Our target is HypA, a hydrogenase nickel incorporation protein from the Bacteroidota/Chlorobiota group. The site in question combines a helical surface of aromatic, polar and charged side chains with nearby loops and the acidic tail of the chain shown.

The target sequence, possibly one domain of the protein: MIVKCKNCLPKEGIDIPDFAISEKSKLIEFTIQSPLHTTNYLIDNLKLSHKDAKYIVTHINKIYGQCNRCKFDQLDEEYISCPKCGALNFNWKTDNGEEI

The starting binder, a nanobody: EVQLVESGGGVVQPGGSLRLSCAASGFTFRDNIMYWYRQAAGIERELIASIEDDGTSQYVKSVKGRFTISRDNSENTMYLQMNSLRAEDTGLYYCAKLEIYQLRRGGLRYLPQFYWGQGTLVTVSS

This is the structural model for those sequences.
């Protein structure tokens, strides 16, 4: 699928895989550990270009609903531009967290 | 409760080998990505390797080709085989897991929680 970040290069956006729910959860977990770890996974295991991998990793939300760039915290769609700052967000839910 | 216990550290000469173990309890080990970290004196802990439930492994550049992470889901144990050890590999080695908790008050939110063992000391000296 094509995703586009107004403040990113390439400005035309990139084509990303249709990630399964379990893959989204794994990418979130890796990114919380280290964004570089996620970048290397995308390159080595999913065979993405370095540029596309970095583009993806910079938009992964570590906290559902919270913009990855600013303090806006009312995001409610998966692939969404923040209404406050315009940043692209991959606002994924995980499939394996314990509720509290 | 989550418990992680590292073992197998010791003193070894450069070029030597060690095998570390991490005994896990208090969670479903086979469903979790597991991690090895290390910490040299005066430095923050650094991630060195990860292993997924199916054995898919990732390494940082400084250990790739020398270290092998593995797991035995039937024994709830993760391993780190360390070969061609260098003085720069000296430090405390930790196994870790990340738990992501979901909060439902005020909407769906996620809270990451790291769990660490006590660490096992690896000293590489001539």
């Amino acid at each position: 699928m094509i995703v586009k970040c107004k403040n990113c290069l390439p400005k035309e956006g990139i084509d990303i895989p249709d990630f399964a729910i379990s893959e989204k959860s794994k990418l979130i977990e890796f990114t919380i550990q280290s964004p570089l770890h996620t970048t290397n996974y995308l390159i080595d295991n999913l065979k993405l270009s370095h540029k596309d991998a970095k583009y993806i990793v910079t938009h992964i939300n570590k906290i559902y609903g919270q913009c990855n760039r600013c303090k806006f915290d009312q995001l409610d769609e998966e692939y969404i531009s923040c209404p406050k700052c315009g940043a692209l967000n991959f606002n994924w839910k995980t499939d394996n967290g314990e509720e509290i | 409760e989550v418990q992680l216990v590292e073992s197998g550290g010791g003193v070894v000469q450069p070029g030597g080998s060690l095998r570390l173990s991490c005994a896990a309890s208090g969670f479903t080990f086979r469903d979790n990505i597991m991690y090895w970290y290390r910490q040299a004196a005066g430095i923050e802990r650094e991630l060195i390797a990860s292993i997924e439930d199916d054995g898919t492994s990732q390494y940082v550049k400084s250990v790739k080709g020398r270290f092998t992470i593995s797991r035995d889901n039937s024994e709830n144990t993760m391993y780190l085989q360390m070969n061609s050890l260098r003085a720069e590999d000296t430090g405390l080695y930790y196994c870790a897991k990340l738990e992501i908790y979901q909060l439902r008050r005020g909407g769906l939110r996620y809270l990451p929680q790291f769990y660490w063992g006590q660490g096992t000391l690896v000293t590489v000296s001539s």

Residues are numbered sequentially along each chain, not by an antibody scheme. Every structure and outcome here was computed, and none was measured. Each design was made from, and compared with, the best one so far, which we will call the working design. At the outset, that was a nanobody that could not be placed reliably on HypA.

## Design 1: I33V

I33V: a worse binder, by prediction. The mutation took one carbon off a hydrophobic side chain in CDR1. Neither version had a dependable position on the target, so no contact explained the loss.

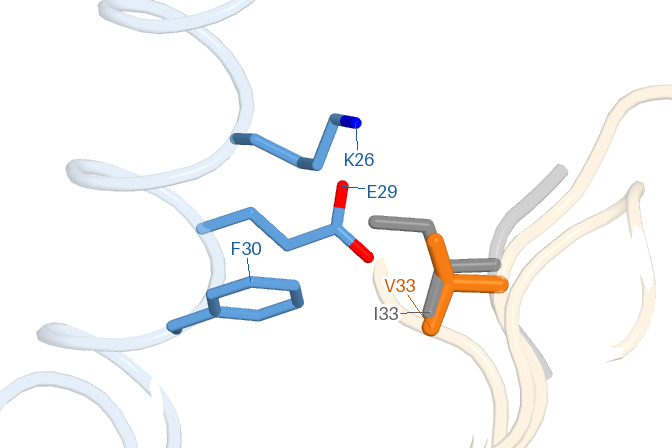
I33V near target K26, E29 and F30, with the old side chain gray, the new one orange and target residues blue. These views use one predicted model apiece and draw its polar contacts as dashes; the text counts only contacts that most of the models share.

## Design 2: Y101F

Think of Y101F as neutral for predicted binding. Without its hydroxyl, this CDR3 ring was modelled against target E98 and I100. That gave us a possible contact with the tail but no advantage, and tyrosine stayed.

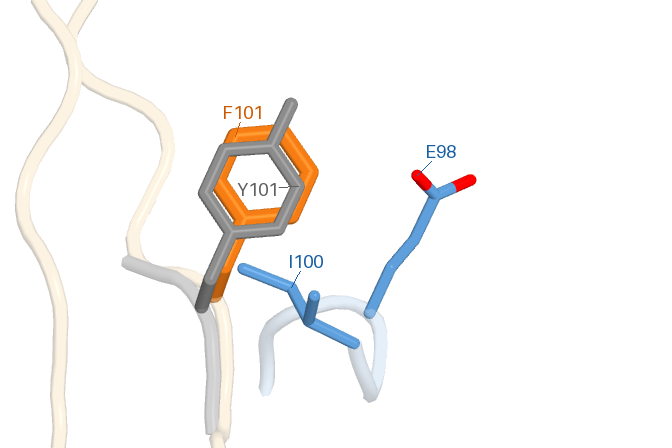
Y101F beside target E98 and I100.

## Design 3: Y35F/L98N

For binding to HypA, Y35F/L98N was predicted to be harmful. CDR1 lost a hydroxyl, and a CDR3 leucine became a polar amide. The placement remained uncertain, and neither mutation could be singled out.

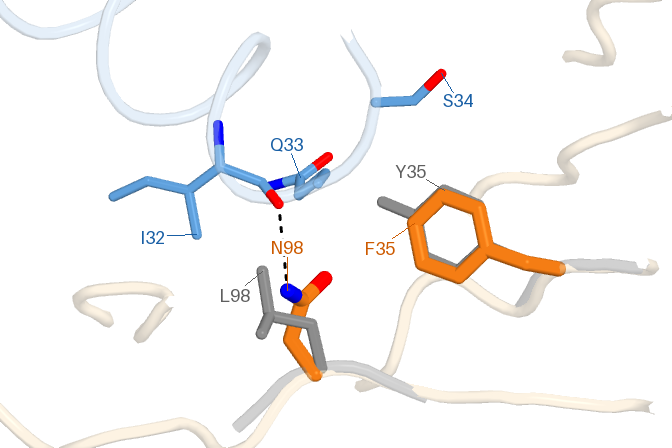
Y35F/L98N with target I32, Q33 and S34, the old binder superimposed on the new pose.

## Design 4: Q102Y/R104Y

The Q102Y/R104Y variant was one to drop, expected to bind worse. It put bulky rings into CDR3 and removed a positive charge, but produced no trustworthy interface to interpret.

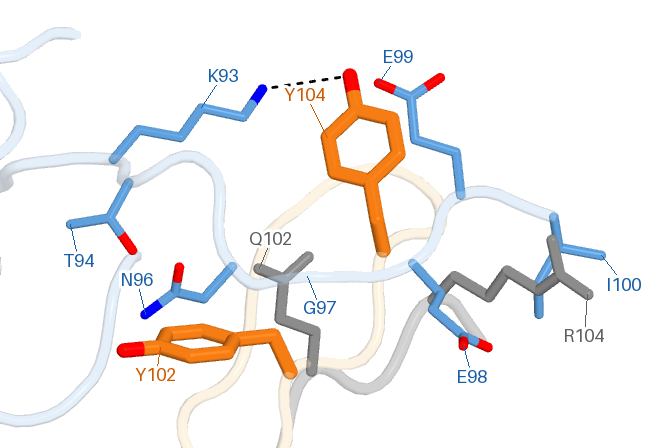
Q102Y/R104Y with target K93, T94 and N96 through I100.

## Design 5: L103D

L103D: weaker computed binding. An added carboxylate in CDR3 might have been unwelcome near the target's acidic tail, though with the binder's position unresolved, that was only a guess.

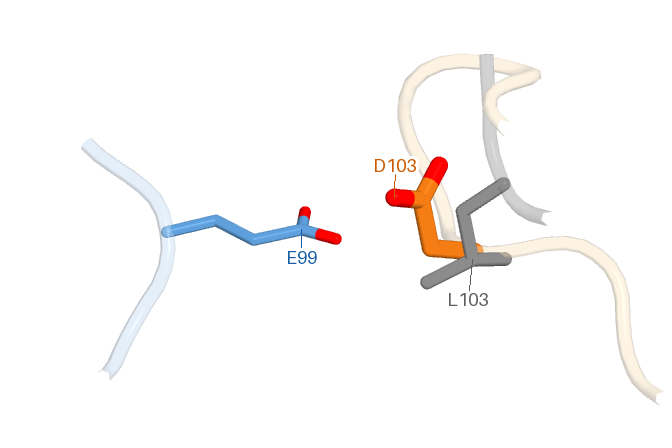
L103D and target E99, with the old binder overlaid on the new pose.

## Design 6: L98K/Y110H

Think of L98K/Y110H as a predicted downgrade. In CDR3, a hydrophobic side chain became charged and an aromatic ring became smaller. Again, no reliable contacts told us which mattered.

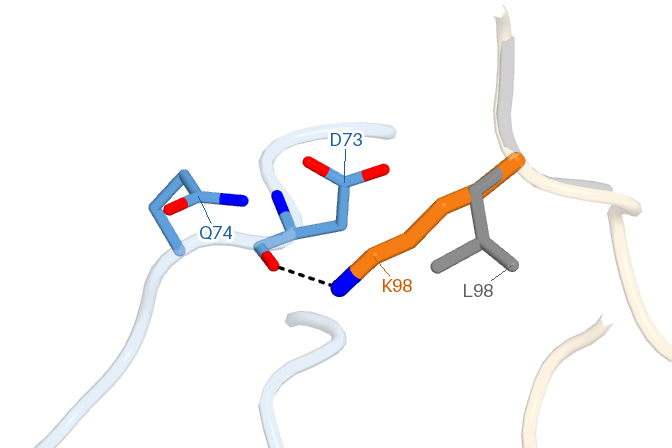
L98K near target D73 and Q74, the old binder laid over the new pose.

## Design 7: E52Q/L108N

For modelled binding, E52Q/L108N was inconsequential. Amides replaced an acid in CDR2 and a leucine in CDR3 without settling the nanobody onto the target. Neither was kept.

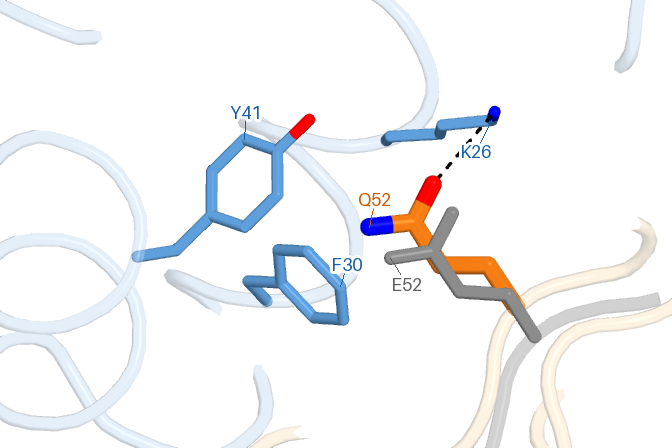
E52Q with target K26, F30 and Y41.

## Design 8: Q102D

The Q102D variant was discarded, with poorer predicted binding. This CDR3 side chain became shorter and negatively charged, and the docking stayed too uncertain to explain the result. The starting sequence was still the working design.

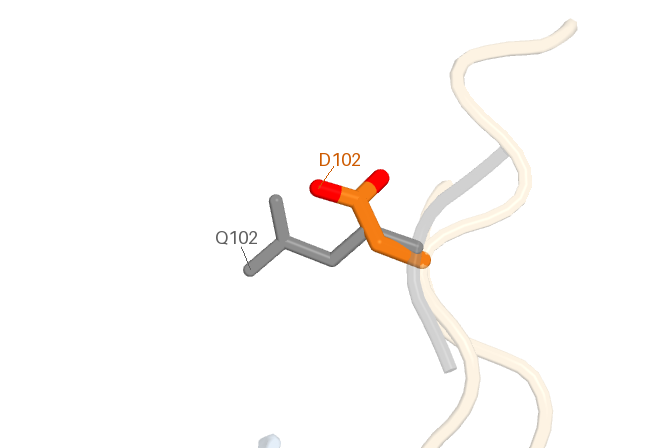
Q102D with the old binder superimposed on the new pose and no target residue near enough to draw.

## Design 9: Q102I

Q102I: a better binder in the prediction, and our new working design. Where glutamine had given no dependable arrangement, isoleucine lay against target G97, E98 and E99, and its backbone hydrogen-bonded to the backbones of target E98 and I100.

Why would a side chain matter for backbone bonds? Isoleucine branches at its beta carbon and favors an extended chain, so it plausibly helped CDR3 pair with the tail like a beta strand, while adding nonpolar packing.

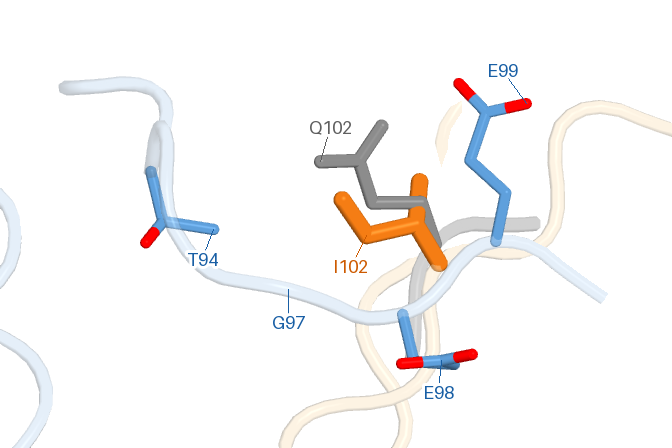
Q102I alongside target T94, G97, E98 and E99.

## Design 10: I102N

Think of I102N as a large downgrade in expected binding. The defined pairing with the tail gave way to an uncertain placement. Asparagine, like glutamine and aspartate, is polar and lacks beta branching, which supported our reading of isoleucine's role.

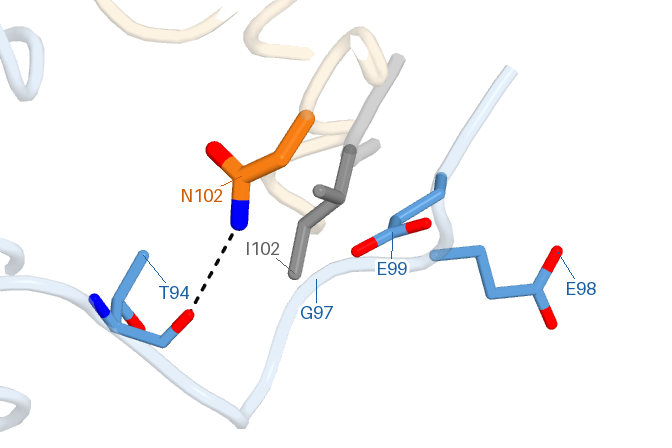
I102N with target T94 and G97 through E99.

## Design 11: L103R

For predicted binding, L103R was beneficial, and it joined the working design. Leucine had only grazed target I100, whereas the longer arginine rested against it. Its positive charge may also have suited the acidic tail, consistent with aspartate's poor showing here, although no salt bridge appeared. Elsewhere, binder F114 replaced binder P112 against target I32.

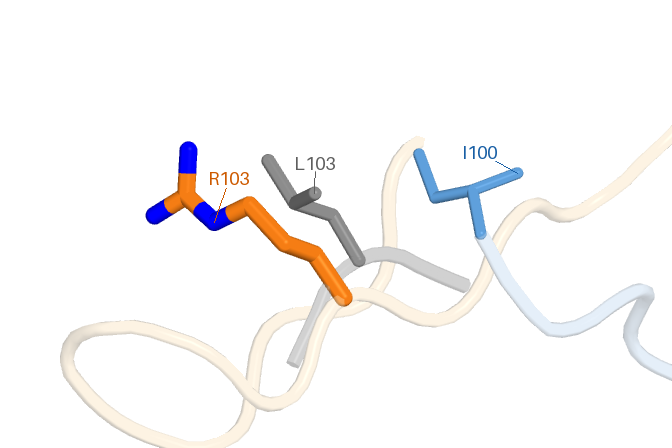
L103R next to target I100.

## Design 12: Q58V/E99V

The Q58V/E99V variant was a keeper, predicted to bind far better. In CDR2, Q58 had touched target H37 and Y41 and hydrogen-bonded to N45. Valine gave up that bond but nestled among target F30, H37, N40 and Y41, a largely aromatic patch suited to a compact hydrophobic group.

In CDR3, binder E99 had sat near target E98, acid beside acid. Valine replaced that likely repulsion with packing. Other contacts shifted too, with binder Y35 gaining a hydrogen bond to target Q33. Both mutations made chemical sense and both were carried forward, but their contributions could not be separated.

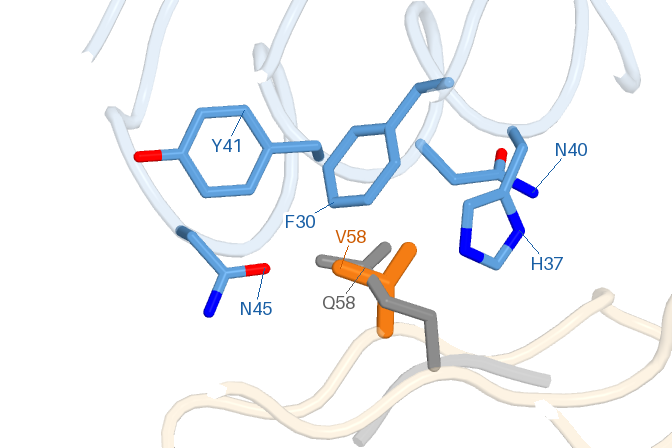
Q58V among target F30, H37, N40, Y41 and N45.

## Design 13: Y35F/T56V

Y35F/T56V: a far worse binder, as computed. Phenylalanine preserved the ring's contacts with target E29, F30 and Q33 but lost tyrosine's hydrogen bonds to E29 and Q33. Binder position 56 remained peripheral, although its neighbor S57 lost a backbone hydrogen bond to target N45, and binder V58 left target F30. The missing hydroxyl was a natural suspect, but T56V could not be cleared.

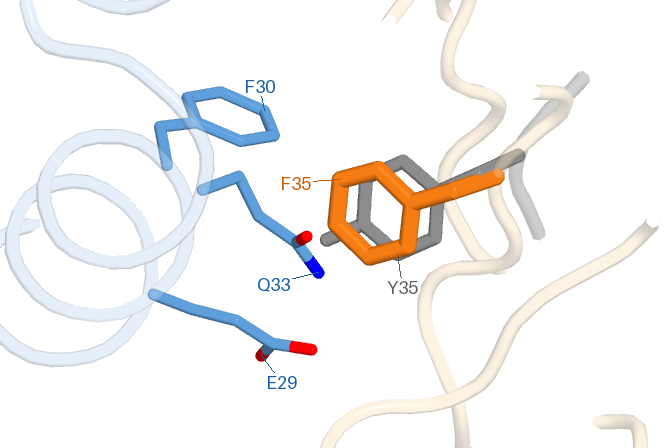
Y35F facing target E29, F30 and Q33.

## Design 14: Y35K

Think of Y35K as a major predicted downgrade. Lysine could in principle have paired with target E29, yet the whole binder lost its reliable placement. A flexible amine apparently could not replace a ring that both packed on the helix and positioned a hydroxyl.

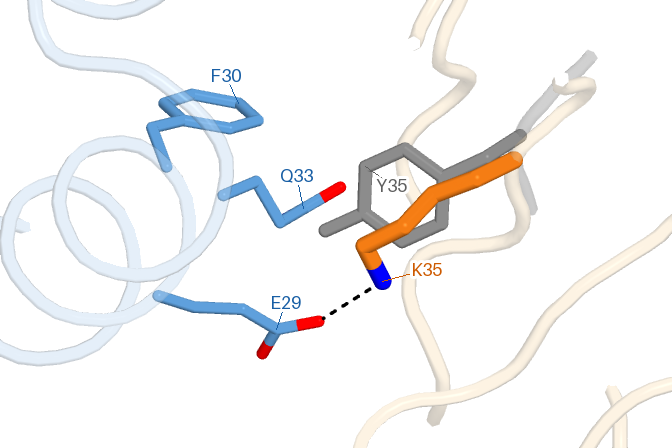
Y35K with target E29, F30 and Q33.

## Design 15: Y110F

For computed binding, Y110F made little difference. This CDR3 tyrosine had contacted target I63, Y64 and T94 and hydrogen-bonded to the T94 backbone. Phenylalanine instead met target I32 and K62, while binder L108 moved from target Y64 to I63 and Q66. The new packing may have offset the losses. The working design kept tyrosine.

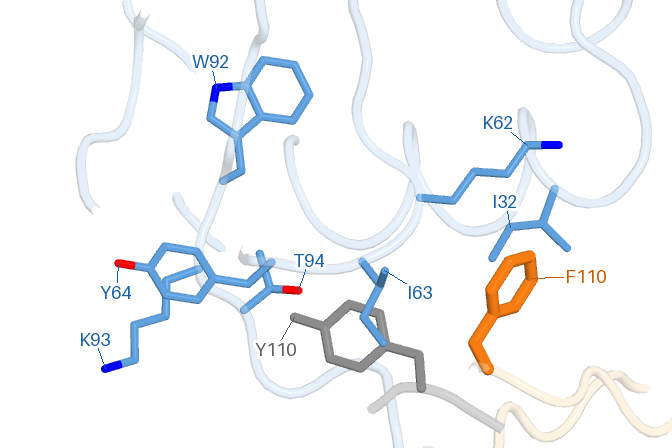
Y110F amid target residues including I32, K62, I63, Y64 and T94.

## Design 16: S50F/Y110W

The S50F/Y110W variant was dropped, with far worse predicted binding. The small S50 in CDR2 had touched and hydrogen-bonded to target H37, while Y110 had fitted against the target's loops. With both enlarged, no convincing complex emerged. Crowding at either position could have been responsible, as could the loss of serine's bond.

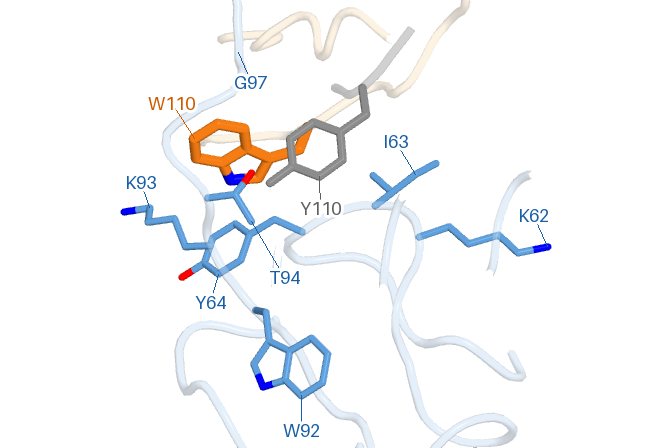
Y110W near target K62 through Y64, W92 through T94, and G97.

## Design 17: V58I/R104Y

V58I/R104Y: much weaker modelled binding. Isoleucine retained target F30, H37 and Y41 but lost N40, and binder S57 again lost its backbone bond to target N45, suggesting a tight fit. In CDR3, tyrosine still touched target E99 but could not reproduce arginine's salt bridge to it. Either change, or both, might have done the damage.

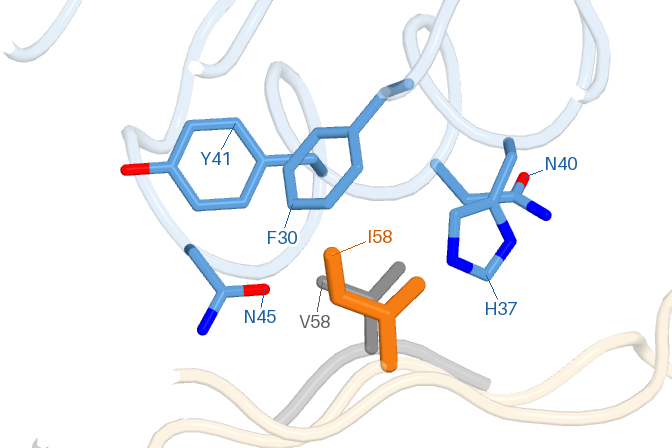
V58I among target F30, H37, N40, Y41 and N45.

## Design 18: P112V

Think of P112V as a neutral mutation in the prediction. Both side chains leaned on target I32, so a small nonpolar group seemed sufficient at this CDR3 position. Binder I102 picked up a contact with target T94 to no clear benefit, and proline stayed.

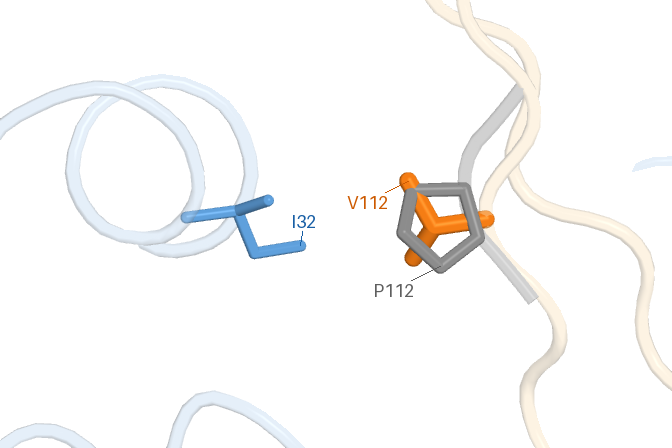
P112V beside target I32.

## Design 19: V58H/I100H

For expected binding, V58H/I100H was harmful. V58 had occupied the aromatic patch, while binder I100 had touched target I32 and paired with the backbone of target E98. With the histidines, the nanobody docked differently, putting H58 against target I21 and S22 and H100 against target L46 and K47. The polar rings probably suited the original site less well, though neither was tested alone.

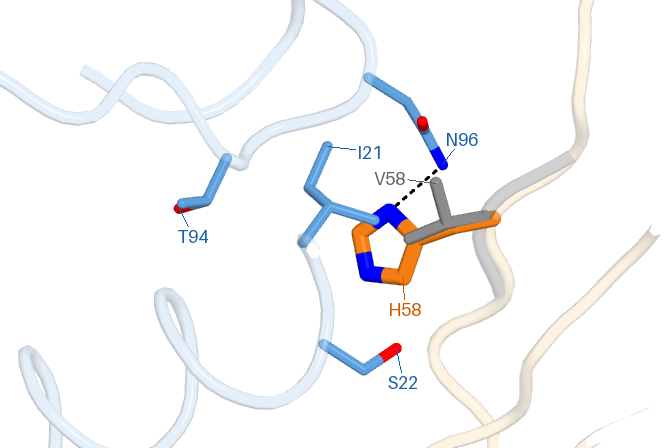
V58H with target I21, S22, T94 and N96, the old binder overlaid on the new pose.

## What HypA asked of a binder

The best overall was design 12, carrying Q58V/E99V/Q102I/L103R. It was predicted to bind far better than the start, with a confidently modelled interface.

Its sequence: EVQLVESGGGVVQPGGSLRLSCAASGFTFRDNIMYWYRQAAGIERELIASIEDDGTSVYVKSVKGRFTISRDNSENTMYLQMNSLRAEDTGLYYCAKLVIYIRRRGGLRYLPQFYWGQGTLVTVSS

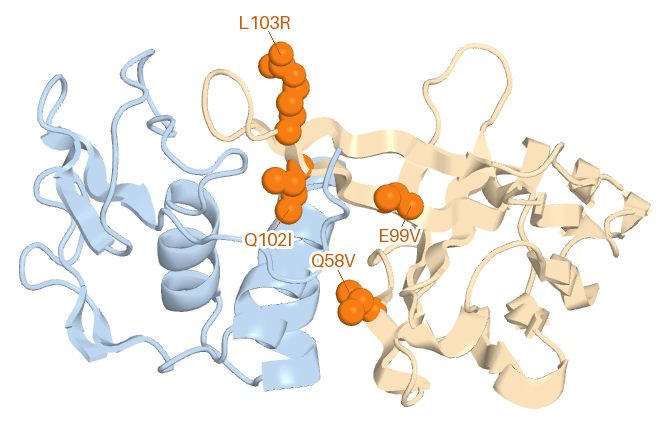
The final complex, with HypA pale blue, the nanobody pale orange and side chains that differ from the start as orange spheres.

So what should we take away? Along the target's tail, the predictions favored backbone pairing through binder I100 and I102, with hydrophobic, beta-branched isoleucine at 102 clearly preferred to an amide or acid. They also favored a CDR3 suited to acidic surroundings: uncharged V99, R103 reaching target I100, and R104 forming a salt bridge with target E99.

On the helical surface, the favored binder offered Y35's ring and hydroxyl to target E29 and Q33, a small S50 to target H37, and a compact V58 to the aromatic patch. Binder E52 and K64 added salt bridges to target K26 and D44, respectively, though their worth was never isolated. There was some freedom at binder 110, for tyrosine or phenylalanine, and at 112, for proline or valine.

The predictions argued against acids facing the tail, polar residues at binder 102 and lysine at 35. More tentatively, since those mutations came in pairs, they also discouraged removing the hydroxyl at binder 35, giving up the charge at 104, or adding bulk at 50, 58 and 110.